# A helical minibinder against an Imm33-like domain-containing protein

The target, an Imm33-like domain-containing protein from Pseudomonadota: MHLEDLQKQICEKYNSKYIPLDGREMVAFAMQSLGQQPIYAVRIYLEKEENVSWFIHCGEYSSASDFYQAMHVSHLQEYLPKILPYLALEQGFHVIIDKHGYEDVWLNPIVE

The starting binder, 66 residues long: SREALLKAFERELRRLAVLPDDEAERVFELLYAAGLTGIEAVLEAVEYLPQRQYARRMAKYRRRRQ

Predicted structure:
């Protein structure tokens, strides 16, 4: 199934607008966390001049200033293909998934 | 006085182990402006904090994976 179709199905399931990432948008991924479970992702509202739309990590969160690395979605595909269907969910959505089929998706309109 | 109410509010949040001190003051100001200063208002406000929701959702995940 094409990625666009999967993204539309997830947006429909969770009553989200379909907002695919545009060519300028990037994601922040905690590369050191790769291989841990679960995967967590959150889509934020962009301020003027920002282009990092999603913050993604595996396992436990860290507040270290070097925890996240910005990258294009094409690079993320190599590392976390399972999260790609969720990345067209509108801003304010949070996602927790794991390798065994766990899925918890919710909208929080309060974003900072 | 407003300062006395703020201190009481922060004390209740610490007793419940719910919010960091820097967020407690911001939540208090929003609730105080809306006229909500009781324990029920504190519990309601906690549901809207993103970091609290994250912690609750991760705790649920960990229980399901036991």
């Amino acid at each position: 199934m094409h990625l666009e179709d999967l993204q539309k199905q997830i947006c429909e399931k969770y009553n989200s607008k379909y907002i695919p990432l545009d060519g300028r948008e990037m994601v922040a991924f905690a590369m050191q966390s790769l291989g841990q479970q679960p995967i967590y992702a959150v889509r934020i509202y962009l301020e003027k001049e920002e282009n990092v739309s999603w913050f993604i990590h595996c396992g436990e969160y860290s507040s270290a200033s070097d925890f996240y690395q910005a990258m294009h979605v094409s690079h993320l595909q190599e590392y976390l293909p399972k999260i790609l269907p969720y990345l067209a969910l509108e801003q304010g959505f949070h996602v927790i998934i794991d390798k065994h089929g766990y899925e918890d998706v919710w909208l929080n309109p309060i974003v900072e | 006085s407003r300062e006395a109410l703020l201190k009481a509010f922060e004390r209740e949040l610490r007793r419940l182990a719910v919010l960091p001190d820097d967020e407690a003051e911001r939540v208090f100001e929003l609730l105080y402006a809306a006229g909500l200063t009781g324990i029920e208002a504190v519990l309601e406000a906690v549901e809207y904090l993103p970091q609290r929701q994250y912690a609750r959702r991760m705790a649920k995940y960990r229980r399901r994976r036991q």

The site was a set of target strands bordered by loops. It offered aromatic side chains, including Tyr40, Tyr61, Tyr102 and Trp106, beside the acidic Glu60, Asp98 and Asp104. The starting binder met this surface mainly through helix 3, which presented tyrosines and arginines. Both chains had a Tyr61 and a Glu47, so the owner of each residue matters.

All structures and outcomes here were computed rather than measured, by predicting each complex and assessing its interface. Each variant was made from the current lead, the best design up to that point, and compared with it.

## Helix 3 across the target's strands and loops

The predicted verdict on R62E was reduced binding. In the starting design, Arg62 on helix 3 formed a salt bridge with Glu60 in a target loop. With glutamate there, the binder could not be placed reliably on the target. Repulsion between the acids was a reasonable inference, although there was no dependable structure to check it against. Arg62 was retained.

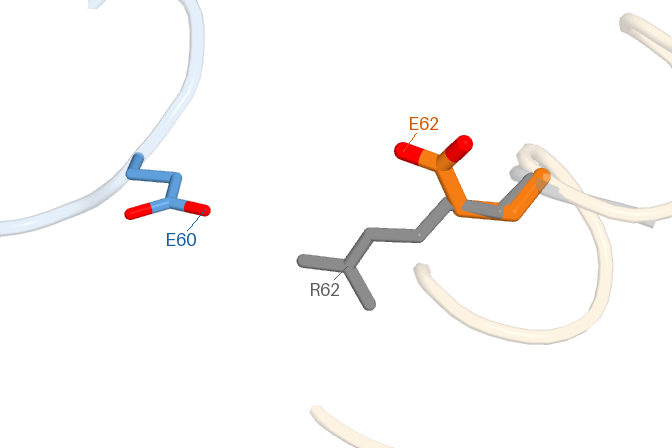
R62E beside target Glu60, with the old side chain in gray, the new one in orange and the target in blue. Throughout, dashed lines are the polar contacts of just the one model drawn; the text counts only contacts that most of the models share.

The Y54S variant was predicted to associate about as readily as the current lead. Binder Tyr54, on helix 3, lay against target Tyr40, His57 and Tyr61 and hydrogen-bonded to His57. Serine reached only Tyr40, but formed a hydrogen bond with it. Nearby, binder Met58 gained contact with target Tyr40, and binder Gln53 exchanged its hydrogen bond to target Trp106 for packing. These adjustments may have offset the missing ring. The lead kept Tyr54.

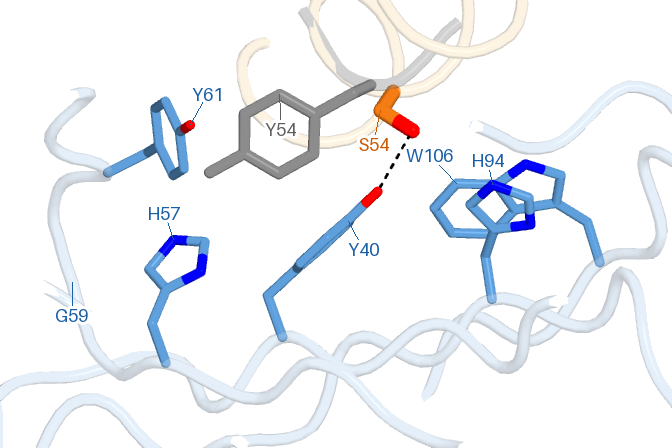
Y54S among target Tyr40, His57, Tyr61 and Trp106.

With Y48F, the binder's modelled hold on the target tightened. Tyr48 on helix 3 had rested against target Ile110, whereas Phe48 made a backbone hydrogen bond to target Asn108. Because that bond did not involve the ring, removing the hydroxyl probably acted indirectly, by letting this part of the helix settle differently. Y48F was carried forward.

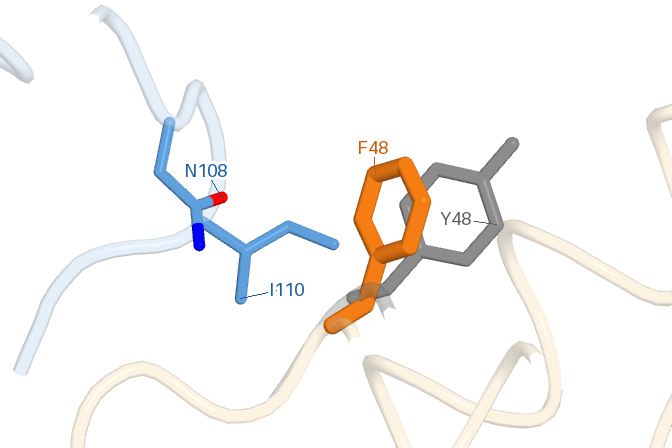
Y48F near target Asn108 and Ile110.

On evaluation, Y61F was predicted to bind more weakly than the current lead. Both rings at this helix 3 position packed against target Pro38, Asp98 and Tyr102, but only tyrosine could donate a hydrogen bond to Asp98. With the packing partners unchanged, the lost bond was the likeliest cause, since a carboxylate is a good acceptor for a phenolic hydroxyl. Binder Tyr61 stayed.

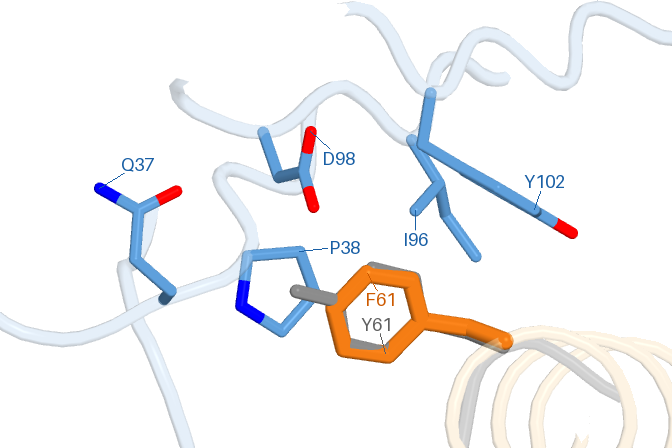
Binder mutation Y61F with target Pro38, Asp98 and Tyr102.

The binder bearing P50F outperformed the current lead in the predictions. Pro50 on helix 3 had touched Ile110, Val111 and Glu112 at the target's C-terminus. Phe50 instead met target Tyr40 and Tyr61, and the binder shifted its position. Binder Ala17 gained contact with target Gly92 and a backbone hydrogen bond to target His94, while binder Glu47 gained a hydrogen bond to target Tyr61.

The move cost the hydrogen bonds from binder Phe48 to target Asn108 and from binder Gln53 to target Trp106 and Asn108. Aromatic packing and the added contacts apparently outweighed those losses. P50F joined Y48F in the lead.

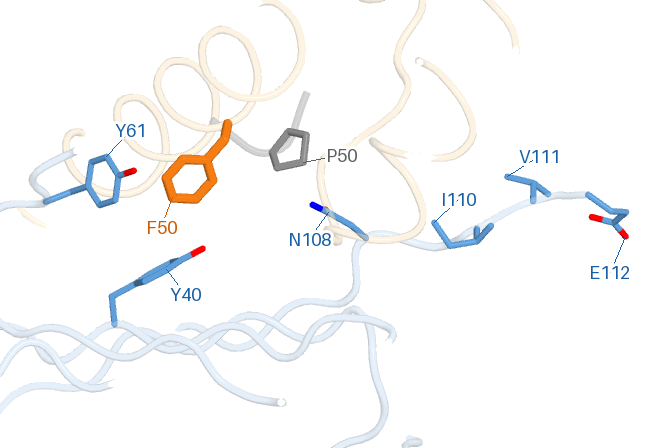
P50F with target Tyr40, Tyr61, Ile110, Val111 and Glu112.

## Helix 1 near target Ile44

For L16R, the computed verdict was improved binding. Leu16 on helix 1 had packed against target Ile44, while arginine only grazed target Val42, Ile44 and Tyr61. Such faint contacts did not explain the gain. A positive charge may have suited the generally acidic target, though Arg16 formed no salt bridge with it. The lead became Y48F+P50F+L16R.

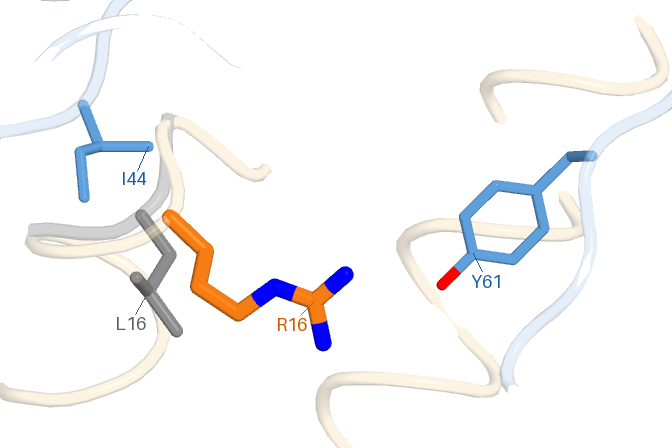
L16R beside target Ile44 and Tyr61.

## The aromatic patch at target Tyr40 and Tyr61

The F50L variant was expected to associate far less readily than the current lead. Binder Phe50 lay against both target Tyr40 and Tyr61, but leucine made no lasting contact with the target. Leucine is hydrophobic too, so the result suggested a need for the reach and flat face of a ring. Phe50 was kept.

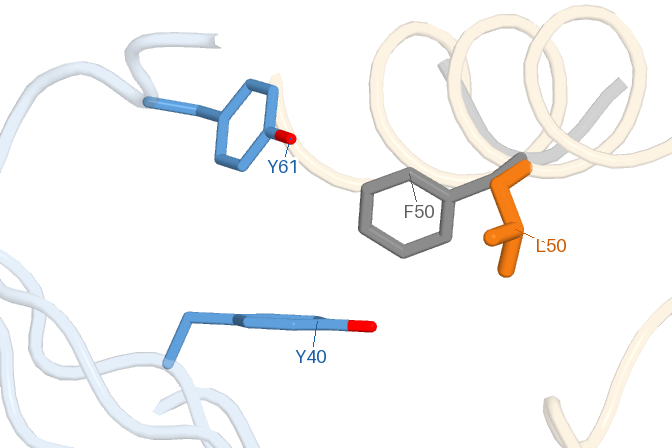
F50L with target Tyr40 and Tyr61.

With F50I, the predicted hold loosened greatly. Isoleucine also lost both target tyrosines and found no stable partner in their place. It branches close to the backbone, which probably left its bulk too far from the surface that phenylalanine had covered. The lead was unchanged.

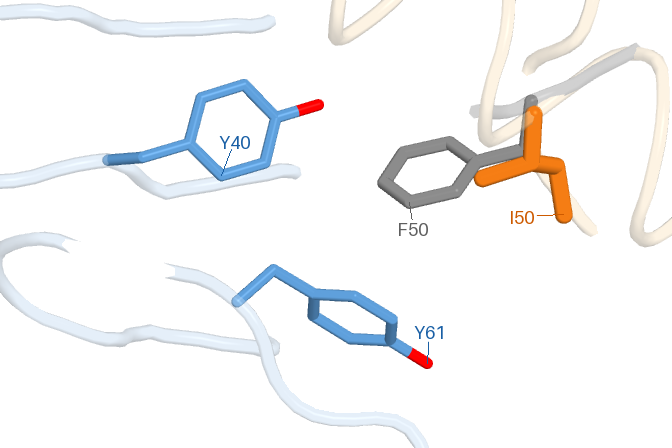
F50I with target Tyr40 and Tyr61.

Y54F was computed to bind far more weakly than the current lead. Phenylalanine preserved the packing against target Tyr40, His57 and Tyr61, but lost the hydrogen bonds that binder Tyr54 made to target His57 and the backbone of target Gly59. Serine, tolerated here earlier, had kept a hydroxyl and a hydrogen bond. Together the variants suggested that polar bonding mattered at this position, although serine was tested before the binder shifted. Tyr54 remained.

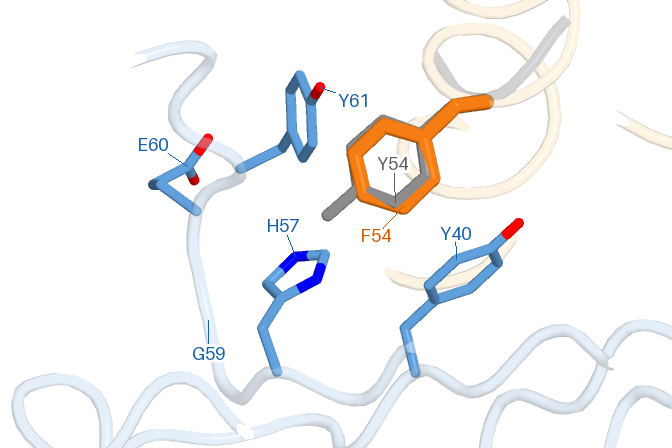
Y54F among target Tyr40, His57, Gly59 and Tyr61.

## Helix 1 and the adjoining loop

The binder bearing A17E underperformed the current lead in predicted binding. Ala17, in the loop after helix 1, touched target Gly92 and made backbone hydrogen bonds to target His94 and Asn108. Glutamate added contact with target Val42 but lost the bond to His94. The larger, charged side chain may have kept the backbone from seating closely, and it was not adopted.

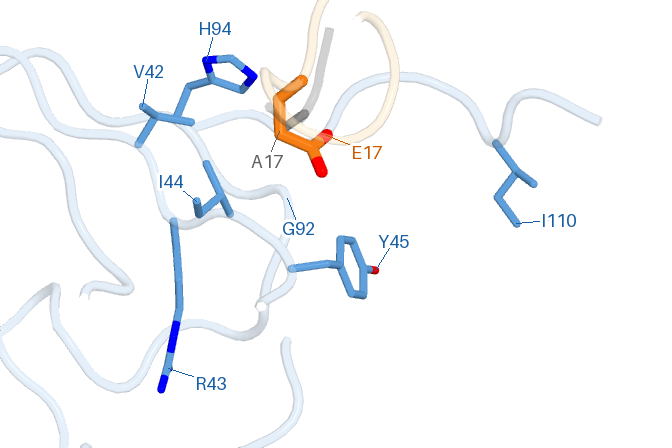
A17E near target Val42, Gly92 and His94.

The predicted verdict on L13D was sharply reduced binding. Neither leucine nor aspartate at this helix 1 position made persistent contact with the target. However, the backbone hydrogen bond with target Tyr45 passed from binder Arg15 to Arg14, and Arg15 stopped packing against target Glu47. Aspartate is poorly suited to helices and to hydrophobic surroundings, so it may have disturbed the binder's own structure. Leu13 was retained.

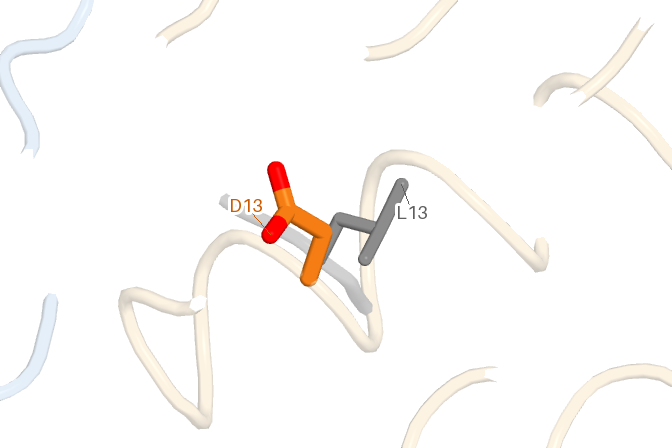
L13D on the binder, with no target residue near enough to be drawn.

## Helix 3 and its aromatic and acidic neighbours

The F50M variant was modelled as associating far less readily than the current lead. Methionine still reached target Tyr61, but lost the contact that binder Phe50 also made with target Tyr40. A long, flexible side chain apparently could not replace a rigid ring spanning both tyrosines. The lead kept Phe50.

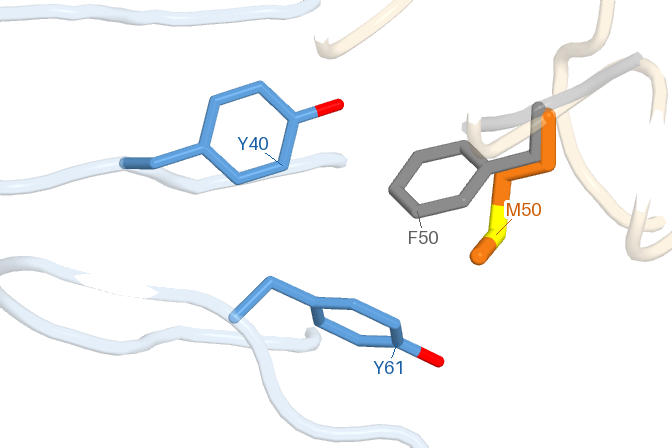
F50M beside target Tyr40 and Tyr61.

With R57H, the computed hold on the target loosened. Binder Arg57 lay along target Asp104 and Trp106 and formed a salt bridge with the aspartate. Histidine still touched Trp106 but offered Asp104 only a hydrogen bond, and the bond from binder Glu47 to target Tyr61 also disappeared. Being shorter and mostly neutral, histidine was probably a poorer partner for the acid. Arg57 stayed.

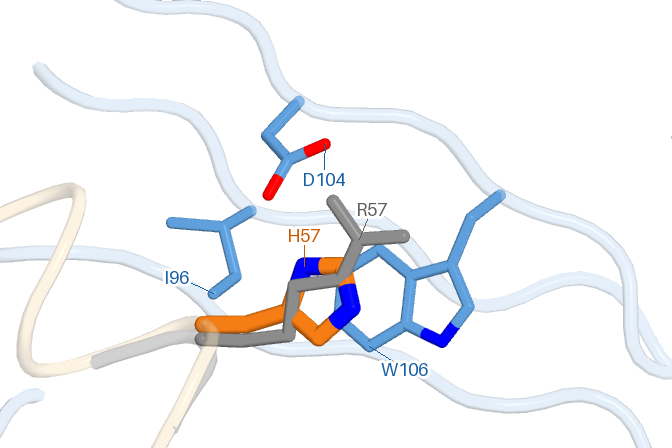
R57H with target Ile96, Asp104 and Trp106.

When F50V was evaluated, its predicted binding was far weaker than that of the current lead. Valine gave up the packing against target Tyr40 and Tyr61 and had no consistent target partner. Binder Gln53 gained a hydrogen bond to target His94, but those from binder Glu47 to target Tyr61 and from binder Tyr54 to the backbone of target Gly59 were lost. The small, branched side chain seemed to unsettle its neighbours as well, and it was set aside.

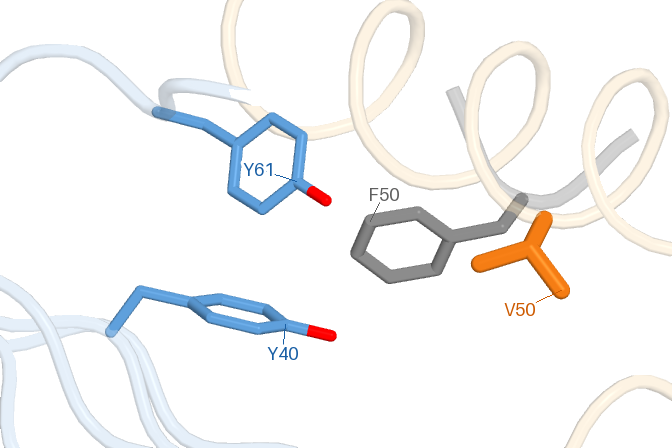
F50V beside target Tyr40 and Tyr61.

The binder bearing E47L fell far behind the current lead in the predictions. Binder Glu47 had both packed against and hydrogen-bonded to target Tyr61, whereas leucine maintained no target contact. Also lost were the backbone bond between binder Arg15 and target Tyr45, the packing of binder Gln51 against target Tyr61, and the salt bridge from binder Lys60 to target Asp104. A new backbone hydrogen bond from binder Leu19 to target Asn108 evidently did not compensate. The glutamate, which may have helped orient the whole binder, was kept.

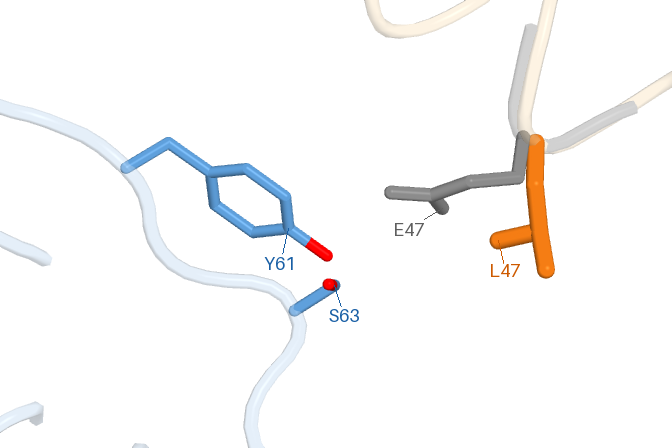
Binder mutation E47L near target Tyr61 and Ser63.

## Where helix 1 meets the loop

For R15M, the modelled verdict was reduced binding. Binder Arg15 shared a backbone hydrogen bond with target Tyr45, lay against target Glu47 and formed a salt bridge with target Glu50. Methionine packed along target Tyr45, Leu46 and Glu47 without either polar link. On helix 3, binder Glu47 lost its hydrogen bond to target Tyr61, Phe50 lost contact with that ring, and Tyr54 lost its bond to target Gly59. This acidic stretch appeared to favor a positive side chain, and Arg15 remained.

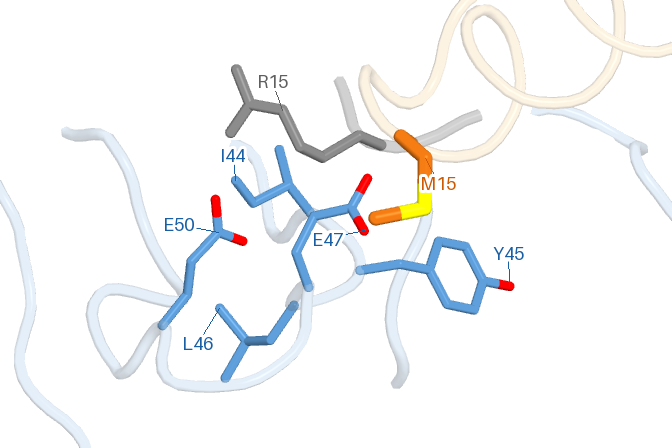
R15M along target Tyr45, Leu46, Glu47 and Glu50.

The A17G variant was predicted to associate more readily than the current lead. Glycine gave up alanine's contact with target Gly92 but preserved the backbone hydrogen bonds to target His94 and Asn108, and binder Arg15 gained packing against target Tyr45. Taken with A17E, this suggested that the position worked through its backbone, which a small, flexible residue could seat more easily. A17G was carried forward.

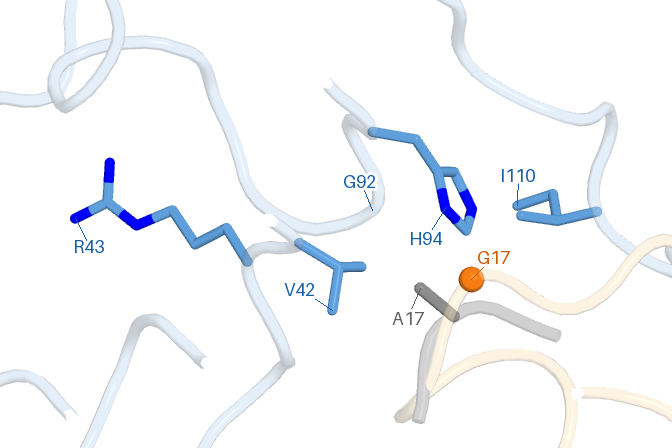
A17G near target Val42, Gly92 and His94.

## Binder position 50 and target Tyr40

With F50W, the predicted hold was essentially unchanged. Like phenylalanine, tryptophan packed against target Tyr40 and Tyr61, and it added a hydrogen bond to Tyr40 without a clear benefit. This supported the inference that an aromatic face spanning both tyrosines was the important feature. The lead kept Phe50.

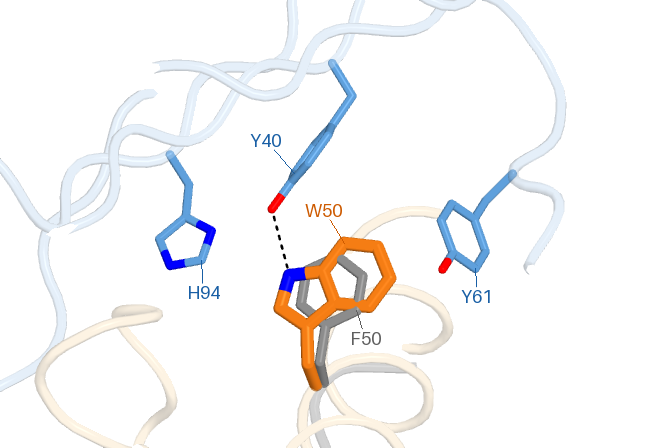
F50W with target Tyr40, Tyr61 and His94.

## The whole interface

The best design overall was L16R+A17G+Y48F+P50F. It ranked far above the start in predicted binding, and its interface was modelled with confidence.

Its sequence: SREALLKAFERELRRRGVLPDDEAERVFELLYAAGLTGIEAVLEAVEFLFQRQYARRMAKYRRRRQ

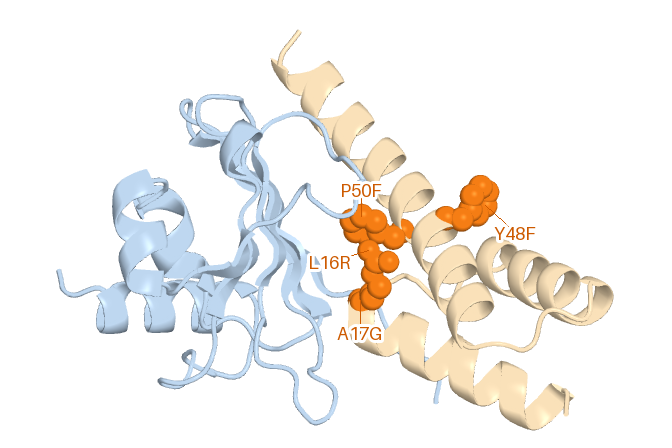
The whole final complex, with the target in pale blue, the binder in pale orange and the side chains that differ from the start as orange spheres.

Against this target, the predictions favored a helix 3 that combined aromatic packing with polar bonds. Binder position 50 needed a ring, phenylalanine or tryptophan, against target Tyr40 and Tyr61, supported by a glutamate at position 47. Tyrosine beat phenylalanine at binder positions 54 and 61, where it formed hydrogen bonds, although serine was tolerated at 54 in the starting design. Phenylalanine was preferred at 48 before the binder shifted.

The predictions also favored arginine at binder positions 15 and 57, facing target Glu50 and Asp104. Arginine was preferred at 16 and 62 as well, though neither formed a salt bridge in the final interface. In the binder's loop, glycine best suited position 17 and its backbone bonds to target His94 and Asn108.

The changes to avoid, by the same predictions, were aliphatic side chains at binder position 50, leucine at 47, removal of the hydroxyls at 54 and 61, loss of positive charge at 15 or 57, and acidic residues at 13, 17 or 62.